Design review of a minibinder against a BadM/Rrf2 family regulator

The target was a BadM/Rrf2 family transcriptional regulator from Verrucomicrobiota.

Target sequence: MQLTTHSDYALRLLIYLTSHSTRKVSTREVADAYGISLNHLTKVAKSLTKAGWLLAARGGGGGLTLAPHTREARVGEIVRYTEYTCDVAECFDAKANTCPITSVCRLKPLLYRAQKAFFDVLDTATIEDIARNPGELNAIFESPRPKQKVRAK

Starting binder: GEEDEELSEKELEKYIKSFWELMKSLINRAPKDEEKVYQYDKALAKFKILARQSKKLRRILKKLIKIGEKAKDDDEAIEEFLETFLKIVEEQ

This is the structural model for those sequences.
């Protein structure tokens, strides 16, 4: 099981911004620090800004900061938003479900409990909690990184 | 009076935090229908975002806390409150 790239990048962005909270930070800086797609990270930043987690400036000095409440946001809140759906099975969505045993299914209640346990754990930690090692993080971000090379397909 | 319709940003964040904690406790005590628990968790997550954006939801946040606190001693009252909350969020 894997979080989507969108959710992964959202959490990475929030960790970085929390570690650099005294200034505005461009999406390019963050993409370079992690060695990830600027295009994808820009889409993530726009999504988080729309939700009210980030504040964004326009224009030549553009940059991101955290909204005042974002440090105290629970990790599970971010993931619920960025996954677009938290459905771990088709039958969680009555409109999309094609499984004929749904009305008597003993697996469906178990899967709901599993999904709840996943988010219960994520809800125990804030964005501040997962970024509380800024010295260790910044030492890594400031080290030169070889550019990750992808062989042509 | 004391129930001003417009909260400062500082007061808003305090009430959102209190509401989140109350709702998590009520959902954990709610009926054993796991599908309903899933729906309540989704609605709560959505409400936290919407309450920062909507003056309408900000105005009722303090009342929701009060109603939820009164319901917490009775499982049927908890379930009724959670269903009402779900409807409020779904109307957005």

All structures and effects on binding described here were computed, and none was tested by experiment.

Round 1 introduced E35R and V37I, and the result was a decline in predicted binding. On binder helix 2, E35 had formed a salt bridge with target K108 and rested against Y112, while V37 touched target K116. The variant could not be placed reliably on the target. Arginine may have repelled K108, though the bulkier isoleucine could also have contributed.

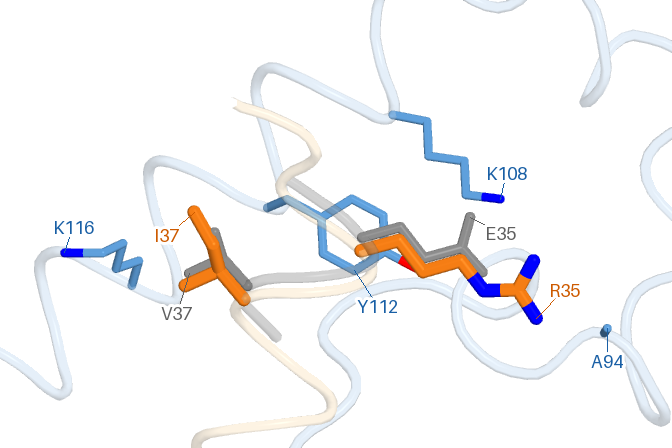
E35R and V37I near target K108, Y112 and K116, with old side chains in gray, new ones in orange and target residues in blue. Each close-up shows one of several predicted models, with close polar atoms joined by dashes; the text goes by what most predictions agree on, which may be fewer bonds.

In round 2's Y38L and A45E variant, modeled binding was far weaker than in the running best. Binder Y38 had hydrogen-bonded to target D87 and lain against F92, Y112 and Q115, while binder A45 met target R80. No dependable complex emerged to show which substitution did the damage.

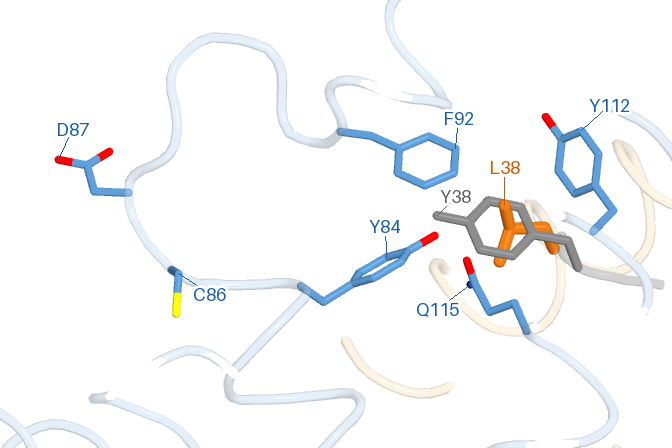
Y38L beside target D87, F92, Y112 and Q115.

For round 3's K24E and R52I variant, predicted binding deteriorated sharply, leaving the binder's position uncertain. K24, on binder helix 1, had made salt bridges with target D120 and D123, which a glutamate would be expected to repel. R52, on binder helix 2, had leaned on target H69 and made a hydrogen bond to it that an isoleucine side chain could not supply.

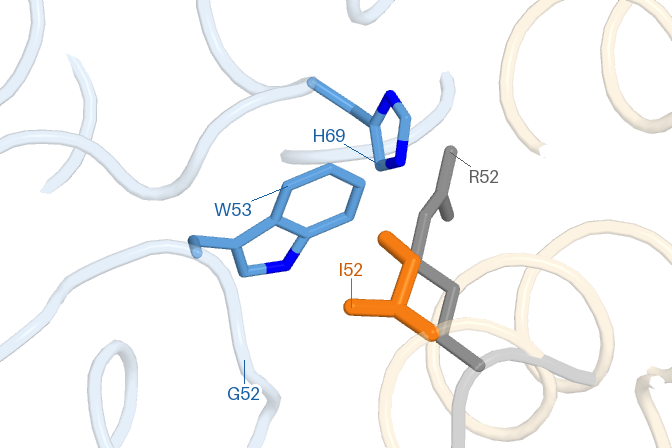
R52I beside target G52, W53 and H69.

Round 4, K24Q with I49F, was a predicted regression from the running best, with no clear binding arrangement. Glutamine removed the charge that had paired with target D120 and D123. Binder I49 had nestled against target A51, W53 and Y81, a hydrophobic patch where a rigid phenyl ring may have fitted less well.

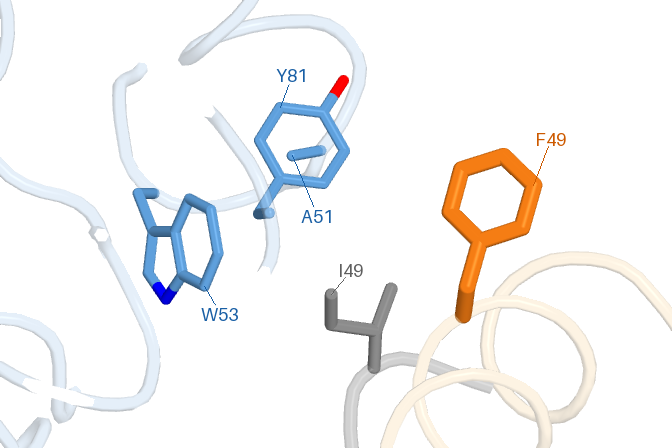
I49F beside target A51, W53 and Y81.

Predicted affinity after A45V and K48I, in round 5, improved. On binder helix 2, valine kept alanine's contact with target R80 and also reached E77. Isoleucine gave up lysine's salt bridge to target E77 and only grazed that residue, so fuller packing at position 45 may have outweighed the lost charge pair. Both substitutions were carried forward.

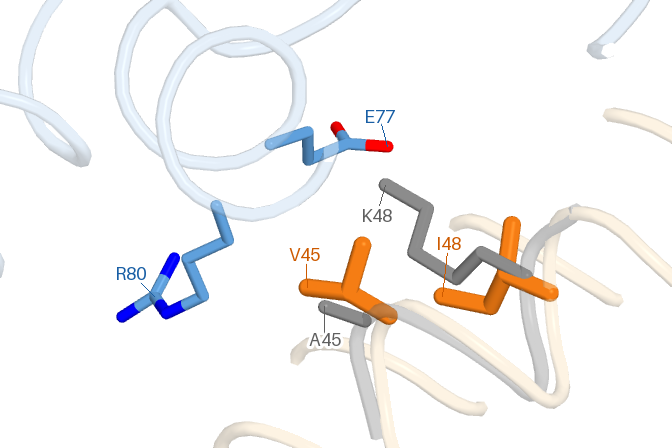
A45V and K48I beside target E77 and R80.

Round 6 brought in E9L and R52S, and with them a steep decline in computed binding. E9, on binder helix 1, had touched target P68, next to the H69 held by binder R52. Serine was probably too short to reach the histidine, but the variant's placement was too uncertain to confirm this.

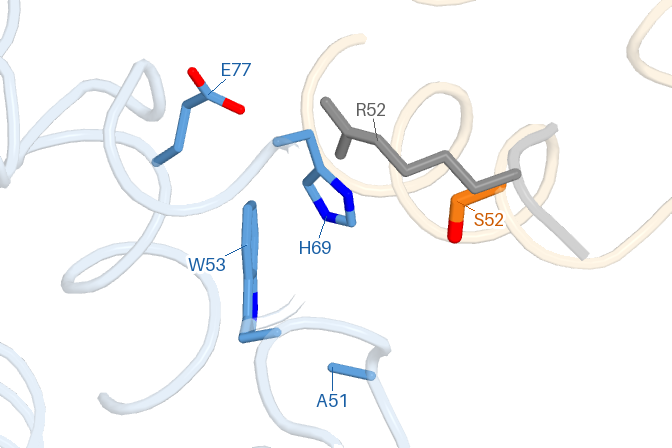
R52S overlaid on the earlier design's pose, near target W53, H69 and E77.

In round 7's W20D and E34I variant, the predicted association was weaker than in the running best, and its geometry was unresolved. W20, on binder helix 1, had spread across target R74, E77 and D123, while binder E34 lay against target Y112 and R113. Aspartate offered much less surface and put a negative charge near two acids, a plausible cost.

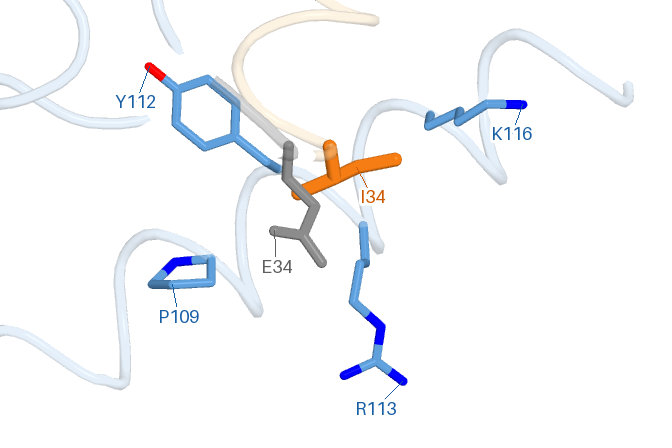
E34I beside target P109, Y112, R113 and K116.

For round 8's I48R and I49Y variant, predicted binding stayed about the same. Where I48 had only brushed target E77, arginine formed a salt bridge, and it also touched target W53 and hydrogen-bonded to the A51 backbone. Tyrosine met target K50 instead of W53 and Y81. The binder shifted, gaining helix 1 contacts with target G52 and E72 but losing its K24 salt bridge to target D123 and its N28 hydrogen bond to target K116. Gains and losses apparently canceled, and neither substitution was kept.

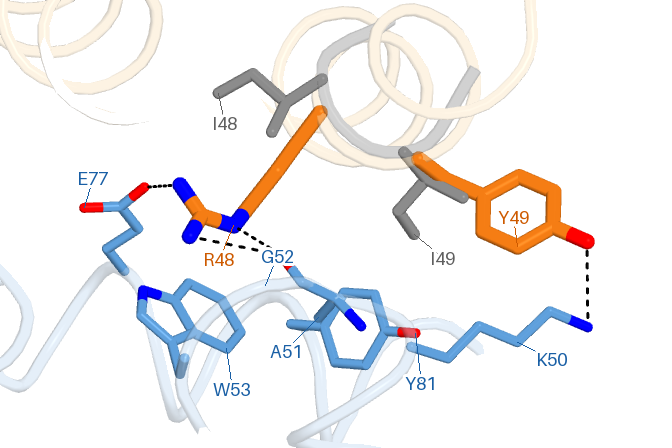
I48R and I49Y near target K50, A51, W53, E77 and Y81, with the old binder overlaid on the new pose.

Round 9, E34L with R52E, was a large predicted regression from the running best and gave no trustworthy complex. Leucine removed an acid beside target Y112 and R113, while glutamate shortened the side chain facing target H69 and reversed its charge. Both ends of the interface may have suffered.

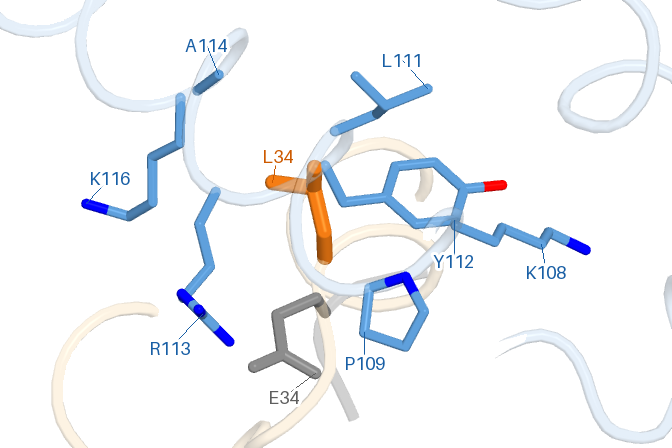
E34L overlaid on the earlier design's pose, near target Y112 and R113.

Modeled affinity after Y38L and D41E, in round 10, improved greatly. On binder helix 2, D41 had scarcely reached target R80. Glutamate, one methylene longer, formed salt bridges with both R80 and K116, despite the target's nearby D120 and D123. Leucine lost tyrosine's contacts with target D87 and F92, kept Y112 and Q115, and added K116. Elsewhere, binder K42 gained a hydrogen bond to the target's Y84 backbone, and binder E35 traded its salt bridge with target K108 for a hydrogen bond to Y112. Both substitutions were carried forward. Since Y38L was also in round 2, A45E became the likelier cause of that loss, although the backgrounds differed.

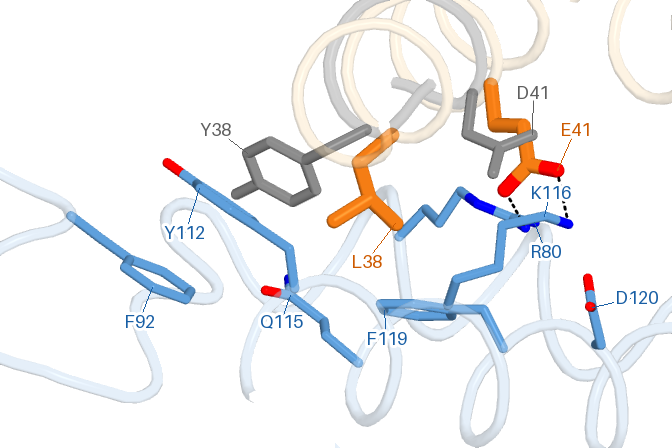
Y38L and D41E beside target R80, Y112, Q115 and K116.

Introducing E41K and R52L in round 11 produced a severe decline in predicted binding, with no settled placement. Lysine put a positive charge where glutamate had bridged target R80 and K116, probably turning attraction into repulsion. Leucine may also have fallen short of target H69, which arginine had touched.

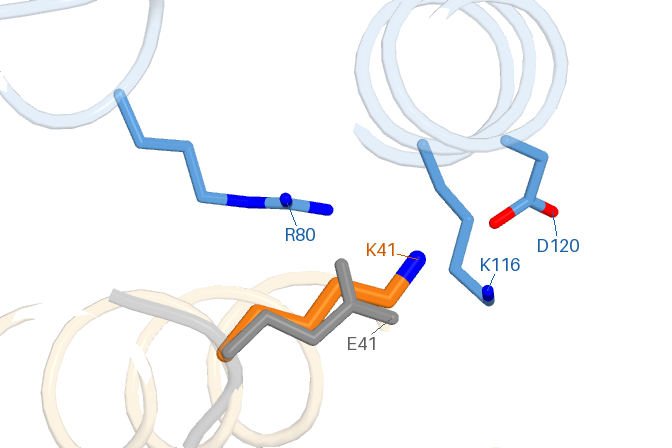
E41K overlaid on the earlier design's pose, near target R80, K116 and D120.

In round 12's S8N and W20R variant, computed binding was far weaker than in the running best. Binder position 8, in a loop, made no lasting target contact before or after. Arginine exchanged tryptophan's broad contact with target R74, E77 and D123 for a salt bridge to E77, and binder K24 lost its bridge to target D120. A charge pair seemed a poor replacement for the aromatic surface.

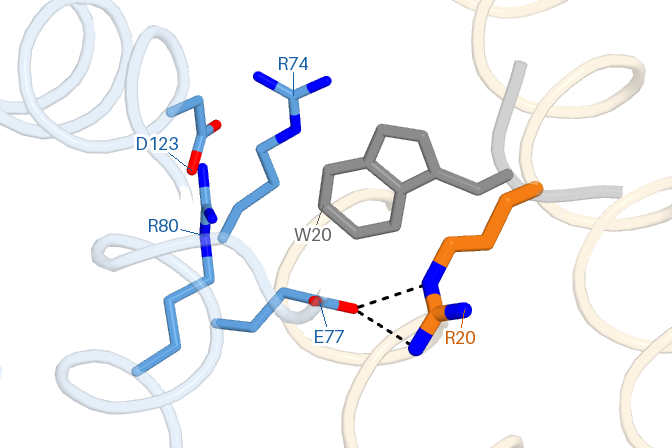
W20R beside target R74, E77, R80 and D123.

For round 13's E35K and L86Y variant, predicted binding improved. Lysine stayed against target Y112 but lost glutamate's hydrogen bond to it. Position 86, on binder helix 4, had no consistent contact with the target as either residue. The contacts did not explain the gain. Both substitutions were carried forward.

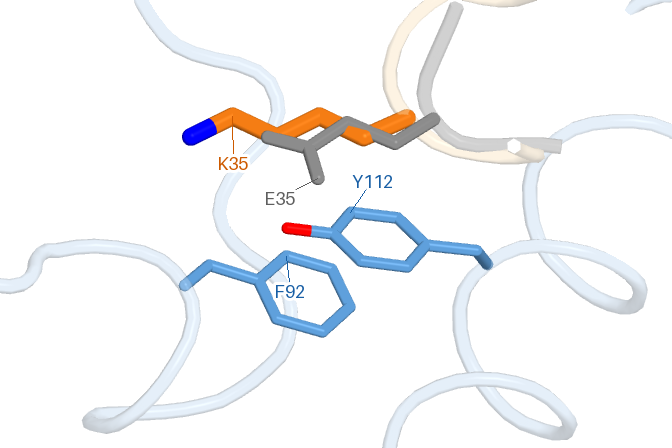
E35K beside target F92 and Y112.

Round 14, W20N with E41Y, was a major predicted regression from the running best, and the binder's orientation was left in doubt. Asparagine was probably too small to span target R74, E77 and D123 as tryptophan had, and tyrosine lacked the charge to bridge target R80 and K116.

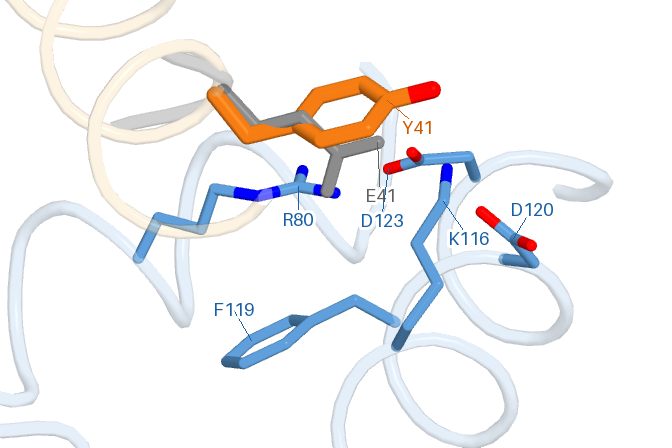
E41Y overlaid on the earlier design's pose, near target R80, K116 and F119.

Expected affinity after L38P and R52M, in round 15, was greatly reduced, and no reliable arrangement was found. Proline probably disturbed binder helix 2 where leucine had met target Y112, Q115 and K116. Methionine removed arginine's flat, charged end from beside target H69.

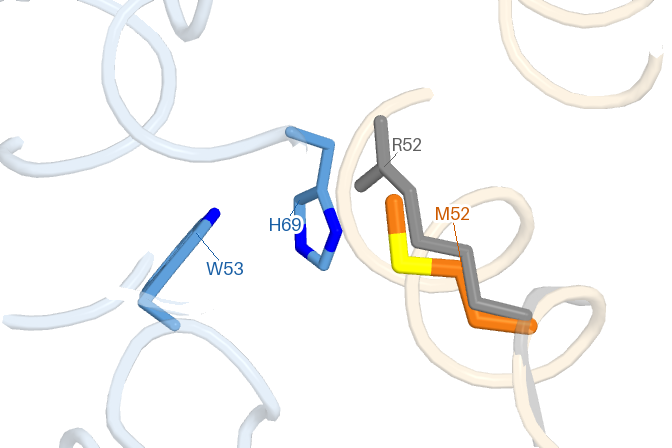
R52M overlaid on the earlier design's pose, near target W53 and H69.

The best design overall came from round 13 and carried E35K, Y38L, D41E, A45V, K48I and L86Y. It was predicted to bind far better than the starting binder, through a confidently modeled interface.

Final binder: GEEDEELSEKELEKYIKSFWELMKSLINRAPKDEKKVLQYEKALVKFIILARQSKKLRRILKKLIKIGEKAKDDDEAIEEFLETFYKIVEEQ

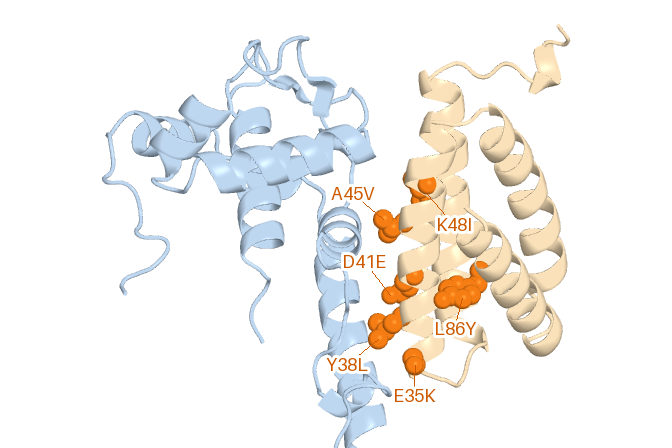
The whole final complex, with the target in pale blue, the binder in pale orange and the side chains that differ from the start as orange spheres.

The predictions favored a binder that combined close packing with well-placed charges. For packing, that meant a broad aromatic W20 across target R74, E77 and D123, leucine at 38 against target Y112, Q115 and K116, a compact valine at 45 against target E77 and R80, and isoleucine at 49 on target A51, W53 and Y81. For charge, it meant glutamate at 41 reaching target R80 and K116, lysine at 24 pairing with target D120 and D123, and arginine at 52 beside target H69. A salt bridge from binder position 35 or 48 appeared dispensable.

The predictions disfavored every variant that replaced binder W20, K24, E34, E41 or R52, as well as those with proline at 38 or glutamate at 45. Because substitutions always came in pairs, these preferences remained inferences. The most repeated warning concerned R52, whose replacement always accompanied a large predicted loss.